Mutations in a minibinder against N-acetylglutamate synthase

The target is N-acetylglutamate synthase from Piscirickettsiaceae.

Target sequence: MSQEITLKIKNNEDGKLIEECEYLGEQMHGKRTIWHPSGTKISETDFVNGAMHGQHTSWYLSGQVALKAEVVDGNYHGLFTAYWSNGQKREEGRLDTGERVGVFKSWSDAGDLLTEKNHDD

Starting binder sequence: MRFEDLTSAKRQEMLELLRAYGEEADSERGDEFDLDSPRFGEALREVAEEFGVPVEELRRAARLYNEHGYDAVFR

Predicted structure:
Amino acid sequence: MSQEITLKIKNNEDGKLIEECEYLGEQMHGKRTIWHPSGTKISETDFVNGAMHGQHTSWYLSGQVALKAEVVDGNYHGLFTAYWSNGQKREEGRLDTGERVGVFKSWSDAGDLLTEKNHDD
Amino acid sequence: MRFEDLTSAKRQEMLELLRAYGEEADSERGDEFDLDSPRFGEALREVAEEFGVPVEELRRAARLYNEHGYDAVFR
Repeated sequence: MSQEITLKIKNNEDGKLIEECEYLGEQMHGKRTIWHPSGTKISETDFVNGAMHGQHTSWYLSGQVALKAEVVDGNYHGLFTAYWSNGQKREEGRLDTGERVGVFKSWSDAGDLLTEKNHDD
Repeated sequence: MRFEDLTSAKRQEMLELLRAYGEEADSERGDEFDLDSPRFGEALREVAEEFGVPVEELRRAARLYNEHGYDAVFR
């Protein structure tokens, strides 16, 4: 049984870093990062015992945040916020195991509220 | 494994890879993927090769996203 976190990496055929992930033994445990070959982060995701669990963040290639969400056992669960490439909020609400719950809002890239819908049954 | 059999976070991860490789997020067509463009075709091949995802599932994911937006990821 491994007692320490190790880091495994993956490069593409051109030797560019495209993935790195922390492991505890044979299971993903810690942070997984996906990189674009140009060196920009695409996403970061928390893992616990081999499953996505914790926070998920993704970015546009410009470096602006594209999405922040909470993940439980591979499904979005909790707060979800998406952004336009200019940094304005695009959509925001909460999820329960991959399903929208409560109030979701969406906006234009100019910041104008476009929709507001309550998904509670 | 098919796109629909994936968890919501895995579905989104597949789309995020395509966006980054194809740079579609900032296109004049808003957030939609241009399914017929050479750039999209190259993105499909690169993602499929580098991450081991079947090309047909990536194209399917992109088509579903164009049709449904985040509903392709969430329910």

All structures and effects described here are computed predictions, with no laboratory measurement behind them.

According to the prediction, A20→H, E50→V, F51→D and Y65→Q together make the starting binder worse at holding the target. Binder H20 reaches further, onto target W59, Y60 and A66, but position 51 trades packing against target I18 and I34 for a salt bridge with R32. Hydrogen bonds from positions 50 and 65 to target K10, N12 and R90 also disappear, and these losses probably outweigh the gains.

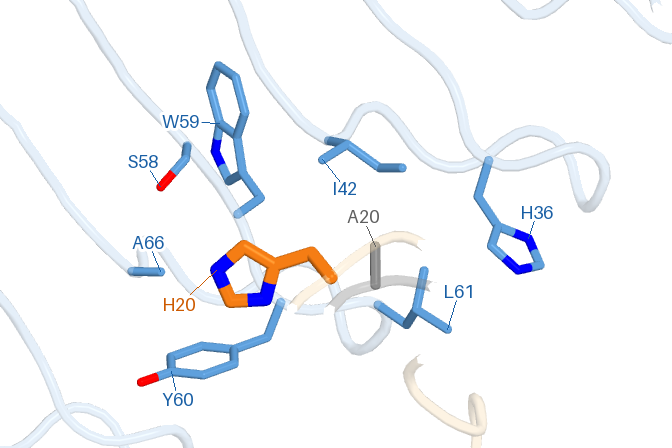
A20→H beside target I42, W59, Y60 and A66, with the old side chain in gray, the new one in orange and target residues in blue. These views use one predicted model apiece and draw its polar contacts as dashes; some don't hold up in repeat predictions, and the text doesn't count them.

Predicted affinity following E46→Q is about unchanged, so the starting design stays. Neither side chain at this helix 2 position makes lasting contact with the target, which may be why removing the charge matters little.

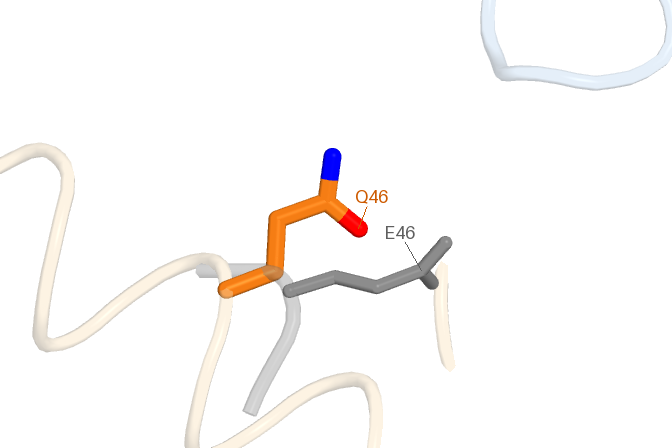
E46→Q, with the old binder superposed on the new pose and no target residue near enough to draw.

Together, K10→I, R19→W, A20→T and Y65→I are expected to make the binder stick far less tightly. The original residues at 19, 20 and 65 touch target Y60, I42 and R90, respectively. The mutant cannot be placed reliably on the target, so its contacts offer no explanation.

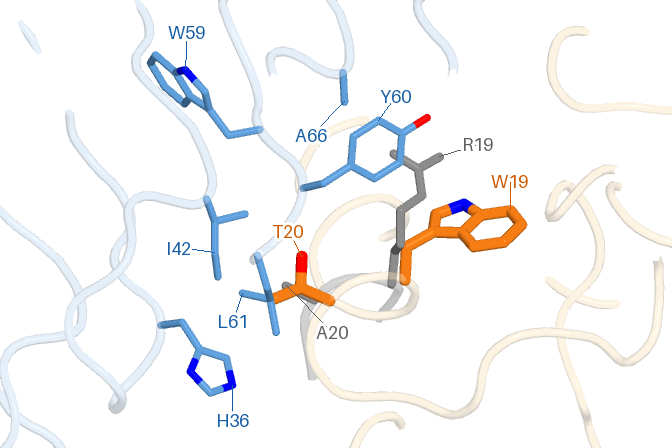
A20→T and R19→W, superposed on the earlier pose, near target I42, W59 and Y60.

In the A25→P mutant, modelled recognition of the target is far better, and this becomes the best design so far. The loop alanine has no stable partner, whereas proline rests against target D14, K16 and P37. The binder shifts, bringing its E13 against target M52 and giving up hydrogen bonds from its S8 to target N75. Proline restricts the backbone, so it may both stiffen the loop and supply a packing surface.

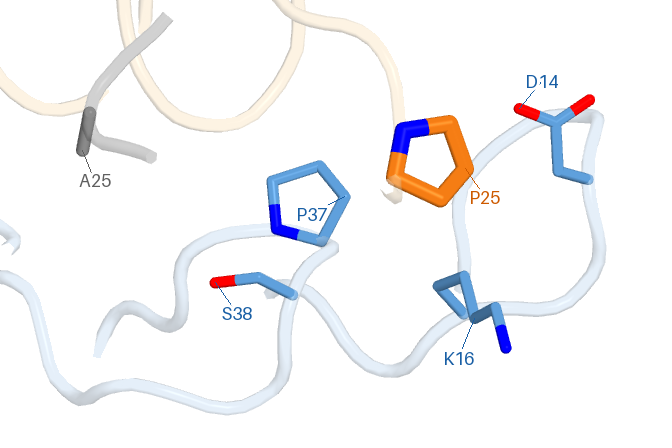
A25→P among target D14, K16, P37 and S38, with the old binder superposed on the new pose.

By the prediction, E16→D leaves this new design no better or worse at holding the target, and it is not kept. The shorter helix 1 side chain preserves packing against target I42 and a hydrogen bond to S43, and also touches I34. Either acid seems to serve in this pose.

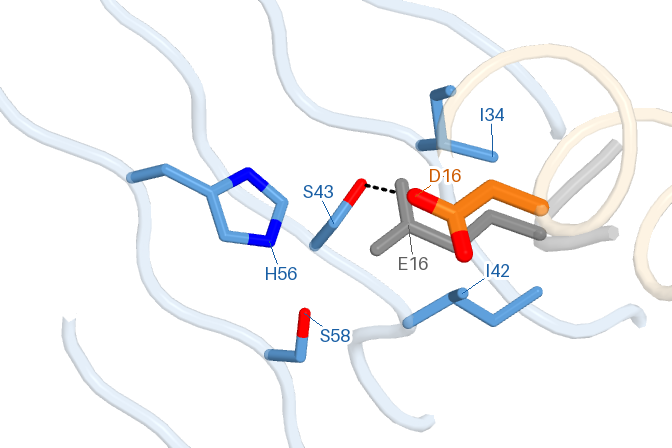
E16→D beside target I34, I42 and S43.

Computed affinity following F74→I turns out lower. Phenylalanine in the binder's terminal loop lies against target Y76, F80 and L95, while isoleucine reaches only F80. The smaller, branched side chain probably cannot cover this hydrophobic patch as a flat ring does.

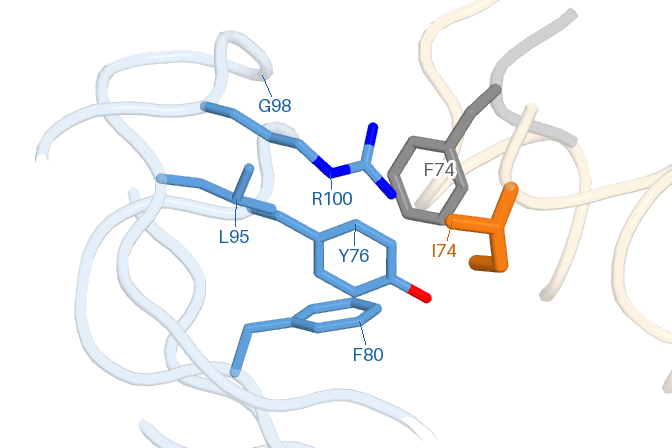
F74→I beside target Y76, F80 and L95.

Combining Q12→Y, P25→A, R39→E and Y70→L is predicted to make the binder stick less tightly. Binder Y12 gains packing against target L67 and Y76, but the proline contacts vanish, as do the salt bridges from position 39 to target E13 and D14. Leucine at 70 no longer reaches target L67, A82 or R90, and the pose changes. Undoing the helpful proline is a likely contributor, though it is not isolated here.

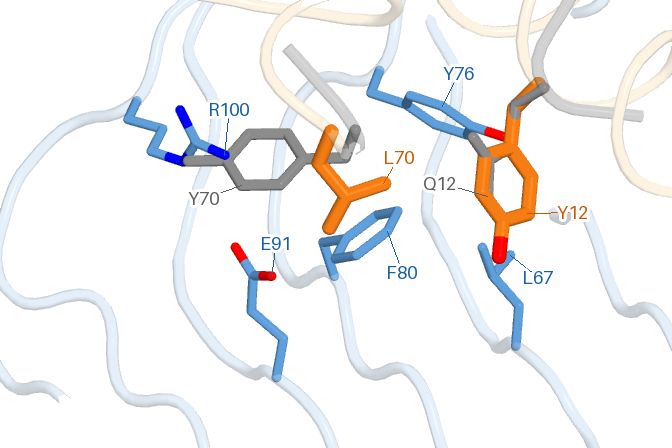
Y70→L and Q12→Y near target L67, Y76, F80 and E91, with the old binder superposed on the new pose.

With Q12→F, E13→K, E16→F and A20→V, all in helix 1, predicted recognition is far poorer. Lysine at 13 replaces a salt bridge to target R32 with a nearby positive charge, and phenylalanine at 16 cannot hydrogen-bond to target S43. The binder moves, and firmer packing of its F12 against target L67 and Y76 apparently fails to compensate.

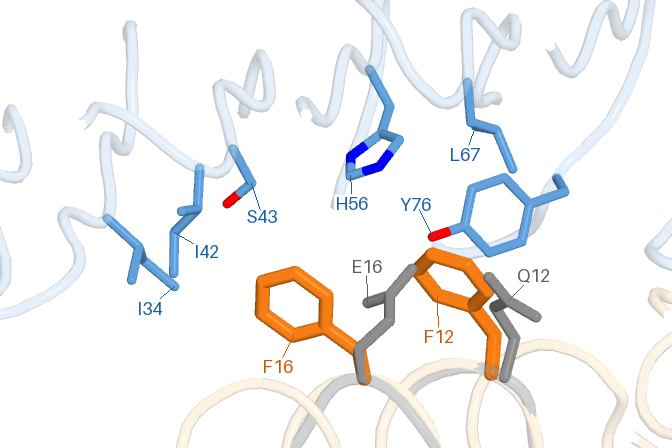
E16→F and Q12→F near target I42, S43, L67 and Y76, with the old binder superposed on the new pose.

According to the prediction, Q12→Y, E13→F, Y21→L and F74→L make the binder far worse at holding the target. In the altered pose, binder F13 touches target R32 but cannot pair with its charge. Position 21 loses target I18 and E19, and position 74 loses target F80. The damage may therefore be spread across the interface.

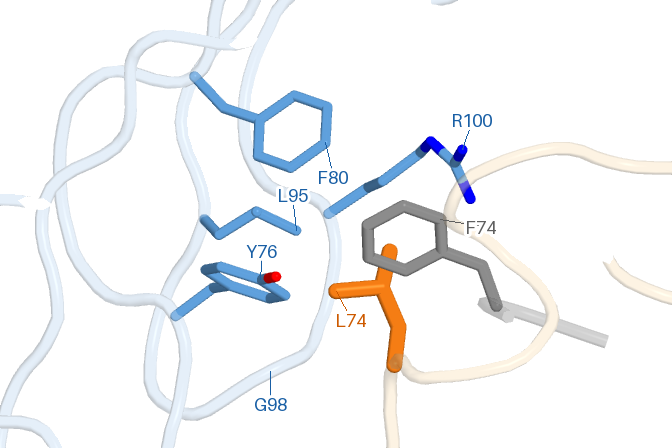
F74→L beside target Y76, F80 and L95.

Modelled affinity following L17→Y, P25→I, H68→R and F74→S is far lower. Binder Y17 adds hydrogen bonds to target E19 and R32, but binder I25 and R68 find no stable partner. Serine at 74 abandons the hydrophobic patch and only grazes target R100. The earlier single mutations suggest that losing the proline and the phenylalanine both contribute.

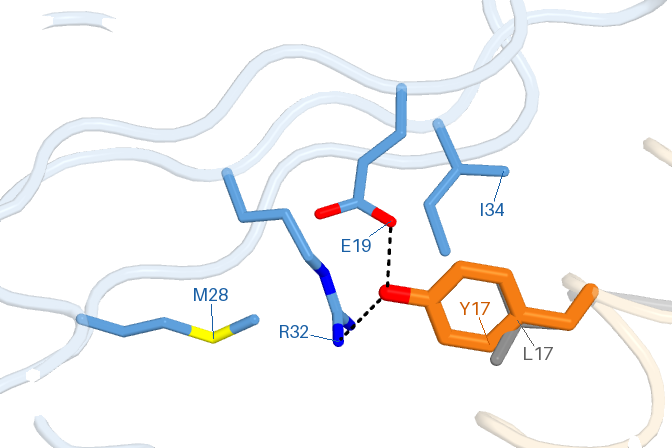
L17→Y beside target E19, M28, R32 and I34.

On its own, L17→Y is expected to make the binder stick less tightly. Tyrosine retains leucine's packing against target E19 and I34 and adds a hydrogen bond to E19. However, binder T7 and S8 lose contacts with target G74, N75 and Y76, suggesting that the larger ring unsettles the start of helix 1.

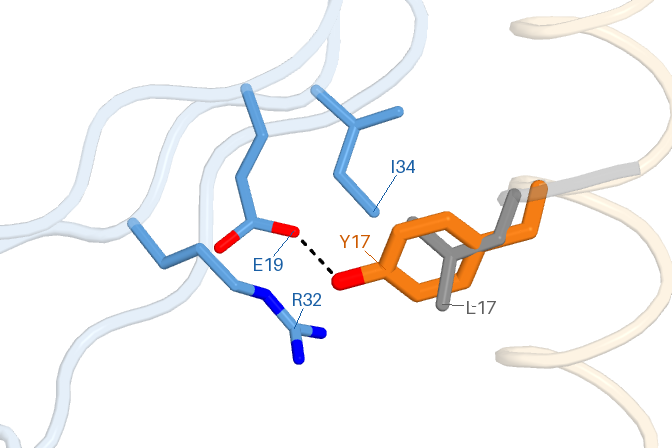
L17→Y alone, beside target E19, R32 and I34.

In the mutant carrying K10→L, Y21→M, P25→L and D31→I, computed recognition is poorer. Binder L10 picks up target M52, but hydrogen bonds from position 21 to target E19 and from position 31 to the backbone of target L61 are lost. Leucine at 25 does not reproduce the proline's packing. Added hydrophobicity seems a poor substitute for these specific contacts.

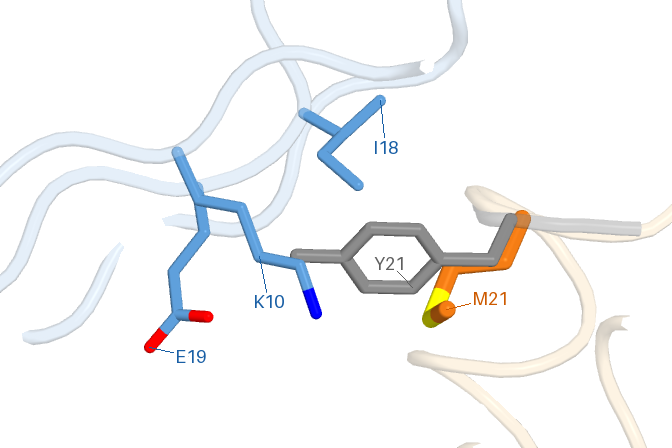
Y21→M beside target K10, I18 and E19.

The prediction has Q12→M, E28→P, R29→P and Y70→F making the binder better at holding the target, and all are carried forward in the best design so far. Binder M12 settles against target Y76, which glutamine only brushes. Binder P29 meets target Y60, S62 and S85, where arginine has no lasting contact, while binder P28 remains without a partner. Phenylalanine at 70 keeps a ring against target F80, A82 and R90 but gives up the hydrogen bond to E91. The pose shifts, restoring hydrogen bonds from binder S8 to target N75 and moving binder E16 from target I42 and S43 to H56 and S58. A stiffer loop and better nonpolar packing are plausible causes, but no single mutation can be credited.

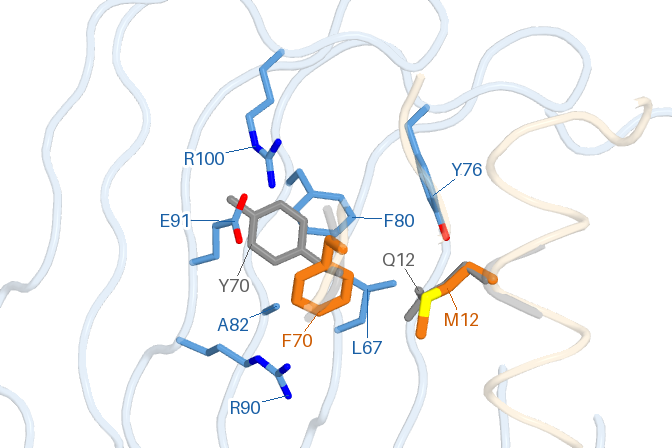
Y70→F and Q12→M near target Y76, F80, A82 and R90, with the old binder superposed on the new pose.

Predicted affinity following E49→A is essentially unchanged, and the mutation is not retained. Neither residue at this helix 2 position engages the target consistently, so the glutamate appears dispensable.

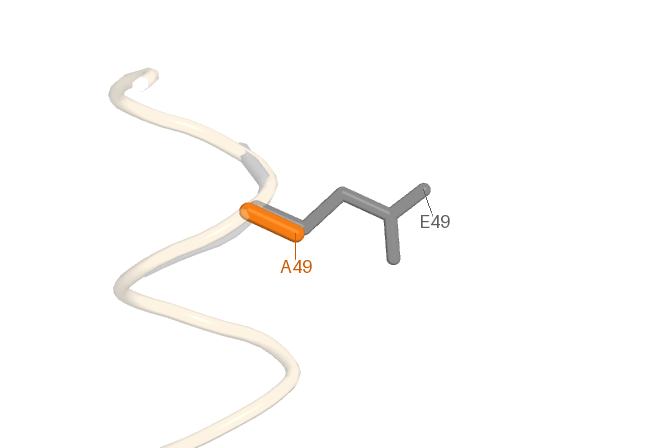
E49→A, with no target residue near enough to draw.

Together, Y21→R, S27→A, G30→V and D31→P are predicted to make the binder stick less tightly. In a changed pose, arginine at 21 leaves target H36 and P37 and pairs with target E19, but lies near the target's positive K10 and R32. Proline at 31 loses the aspartate's hydrogen bonds to target Y60 and S85. Repulsion and the loss of a loop anchor could both contribute.

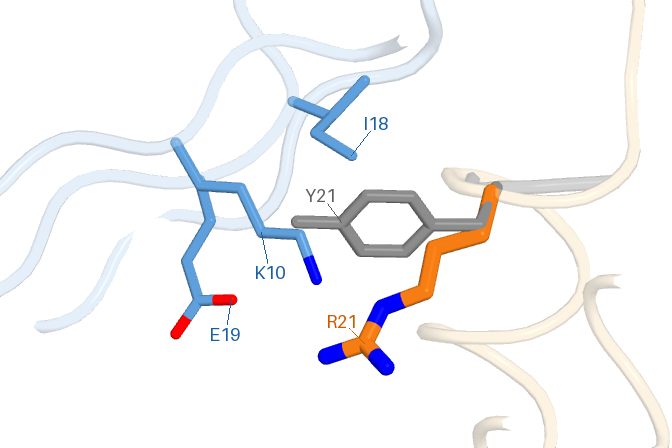
Y21→R near target K10, I18 and E19, with the old binder superposed on the new pose.

With S8→V, K10→E, E16→Y and Y65→N, modelled recognition is far poorer. The binder shifts and loses hydrogen bonds from position 8 to target N75 and Y76, from 16 to target H56 and S58, and from 65 to target R90. Removing a positive charge near target R32 and placing binder Y16 against target L67 apparently cannot make up for them.

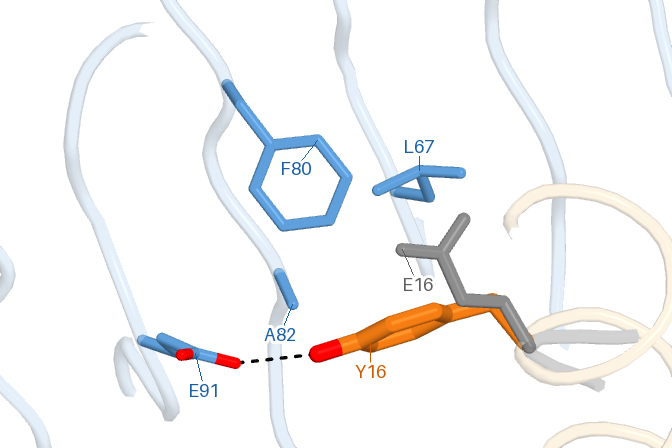
E16→Y near target L67, F80, A82 and E91, with the old binder superposed on the new pose.

According to the prediction, M12→Q, E13→D, E16→D and P29→R make the binder far worse at holding the target. Positions 12 and 13 keep their partners, but binder D16 moves to target I34, I42 and S43 as the pose changes. Arginine at 29 touches target L61 in place of the proline's contacts. E16→D is neutral in the earlier pose, so the loss may come from the other mutations, or from the present pose needing glutamate's reach.

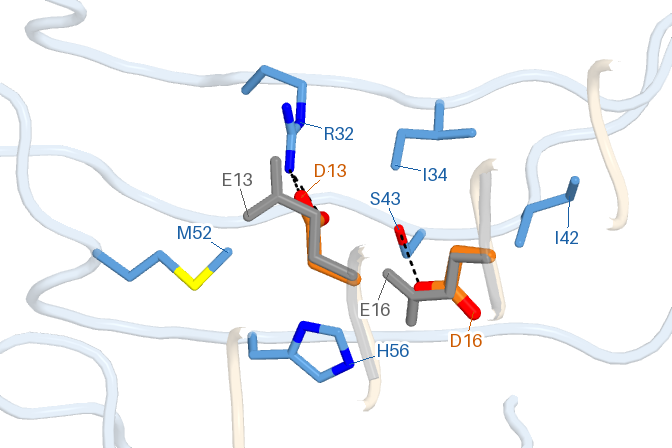
E16→D and E13→D near target R32, I42, S43 and M52, with the old binder superposed on the new pose.

The best design overall carries Q12→M, A25→P, E28→P, R29→P and Y70→F. It is predicted to bind far better than the starting design, with a confidently modelled interface.

Final binder sequence: MRFEDLTSAKRMEMLELLRAYGEEPDSPPGDEFDLDSPRFGEALREVAEEFGVPVEELRRAARLYNEHGFDAVFR

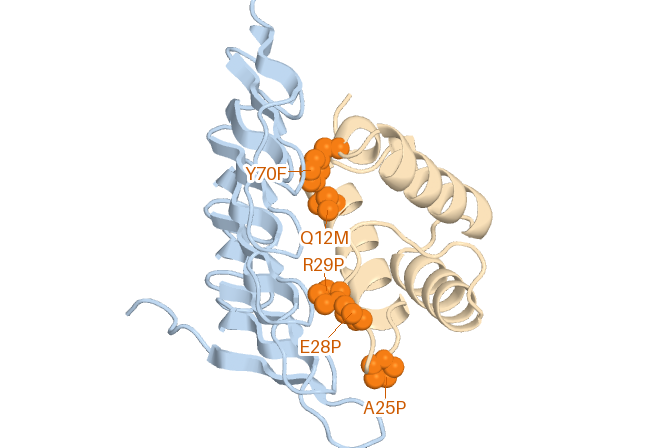
The final complex, with the target in pale blue, the binder in pale orange and side chains that differ from the start as orange spheres.

The predictions favor a binder whose first helix combines polar anchors with modest nonpolar side chains. Serine at 8 hydrogen-bonds to target N75 and Y76, an acid at 13 pairs with target R32, and glutamate at 16 reaches target H56 and S58. Methionine at 12 covers target Y76, leucine at 17 and alanine at 20 meet target I42, and tyrosine at 21 lies against target H36 and P37.

In the following loop, they favor prolines at 25 and 29 and a hydrogen-bonding aspartate at 31, the latter two facing target Y60 and S85. Binder P25 gives the clearest gain yet has no stable target contact in the final complex, so its role may be to shape the loop. Toward the binder's end, they favor tyrosine at 65 beside target R90 and aromatic rings at 70 and 74 around target F80.

The predictions disfavor tyrosine at 17 and smaller, nonaromatic residues at 74. Combined mutants also argue, less directly, against positive charge near target R32 and against trading hydrogen-bonding side chains for hydrophobic bulk. Binder positions 46 and 49 tolerate the neutral replacements tried.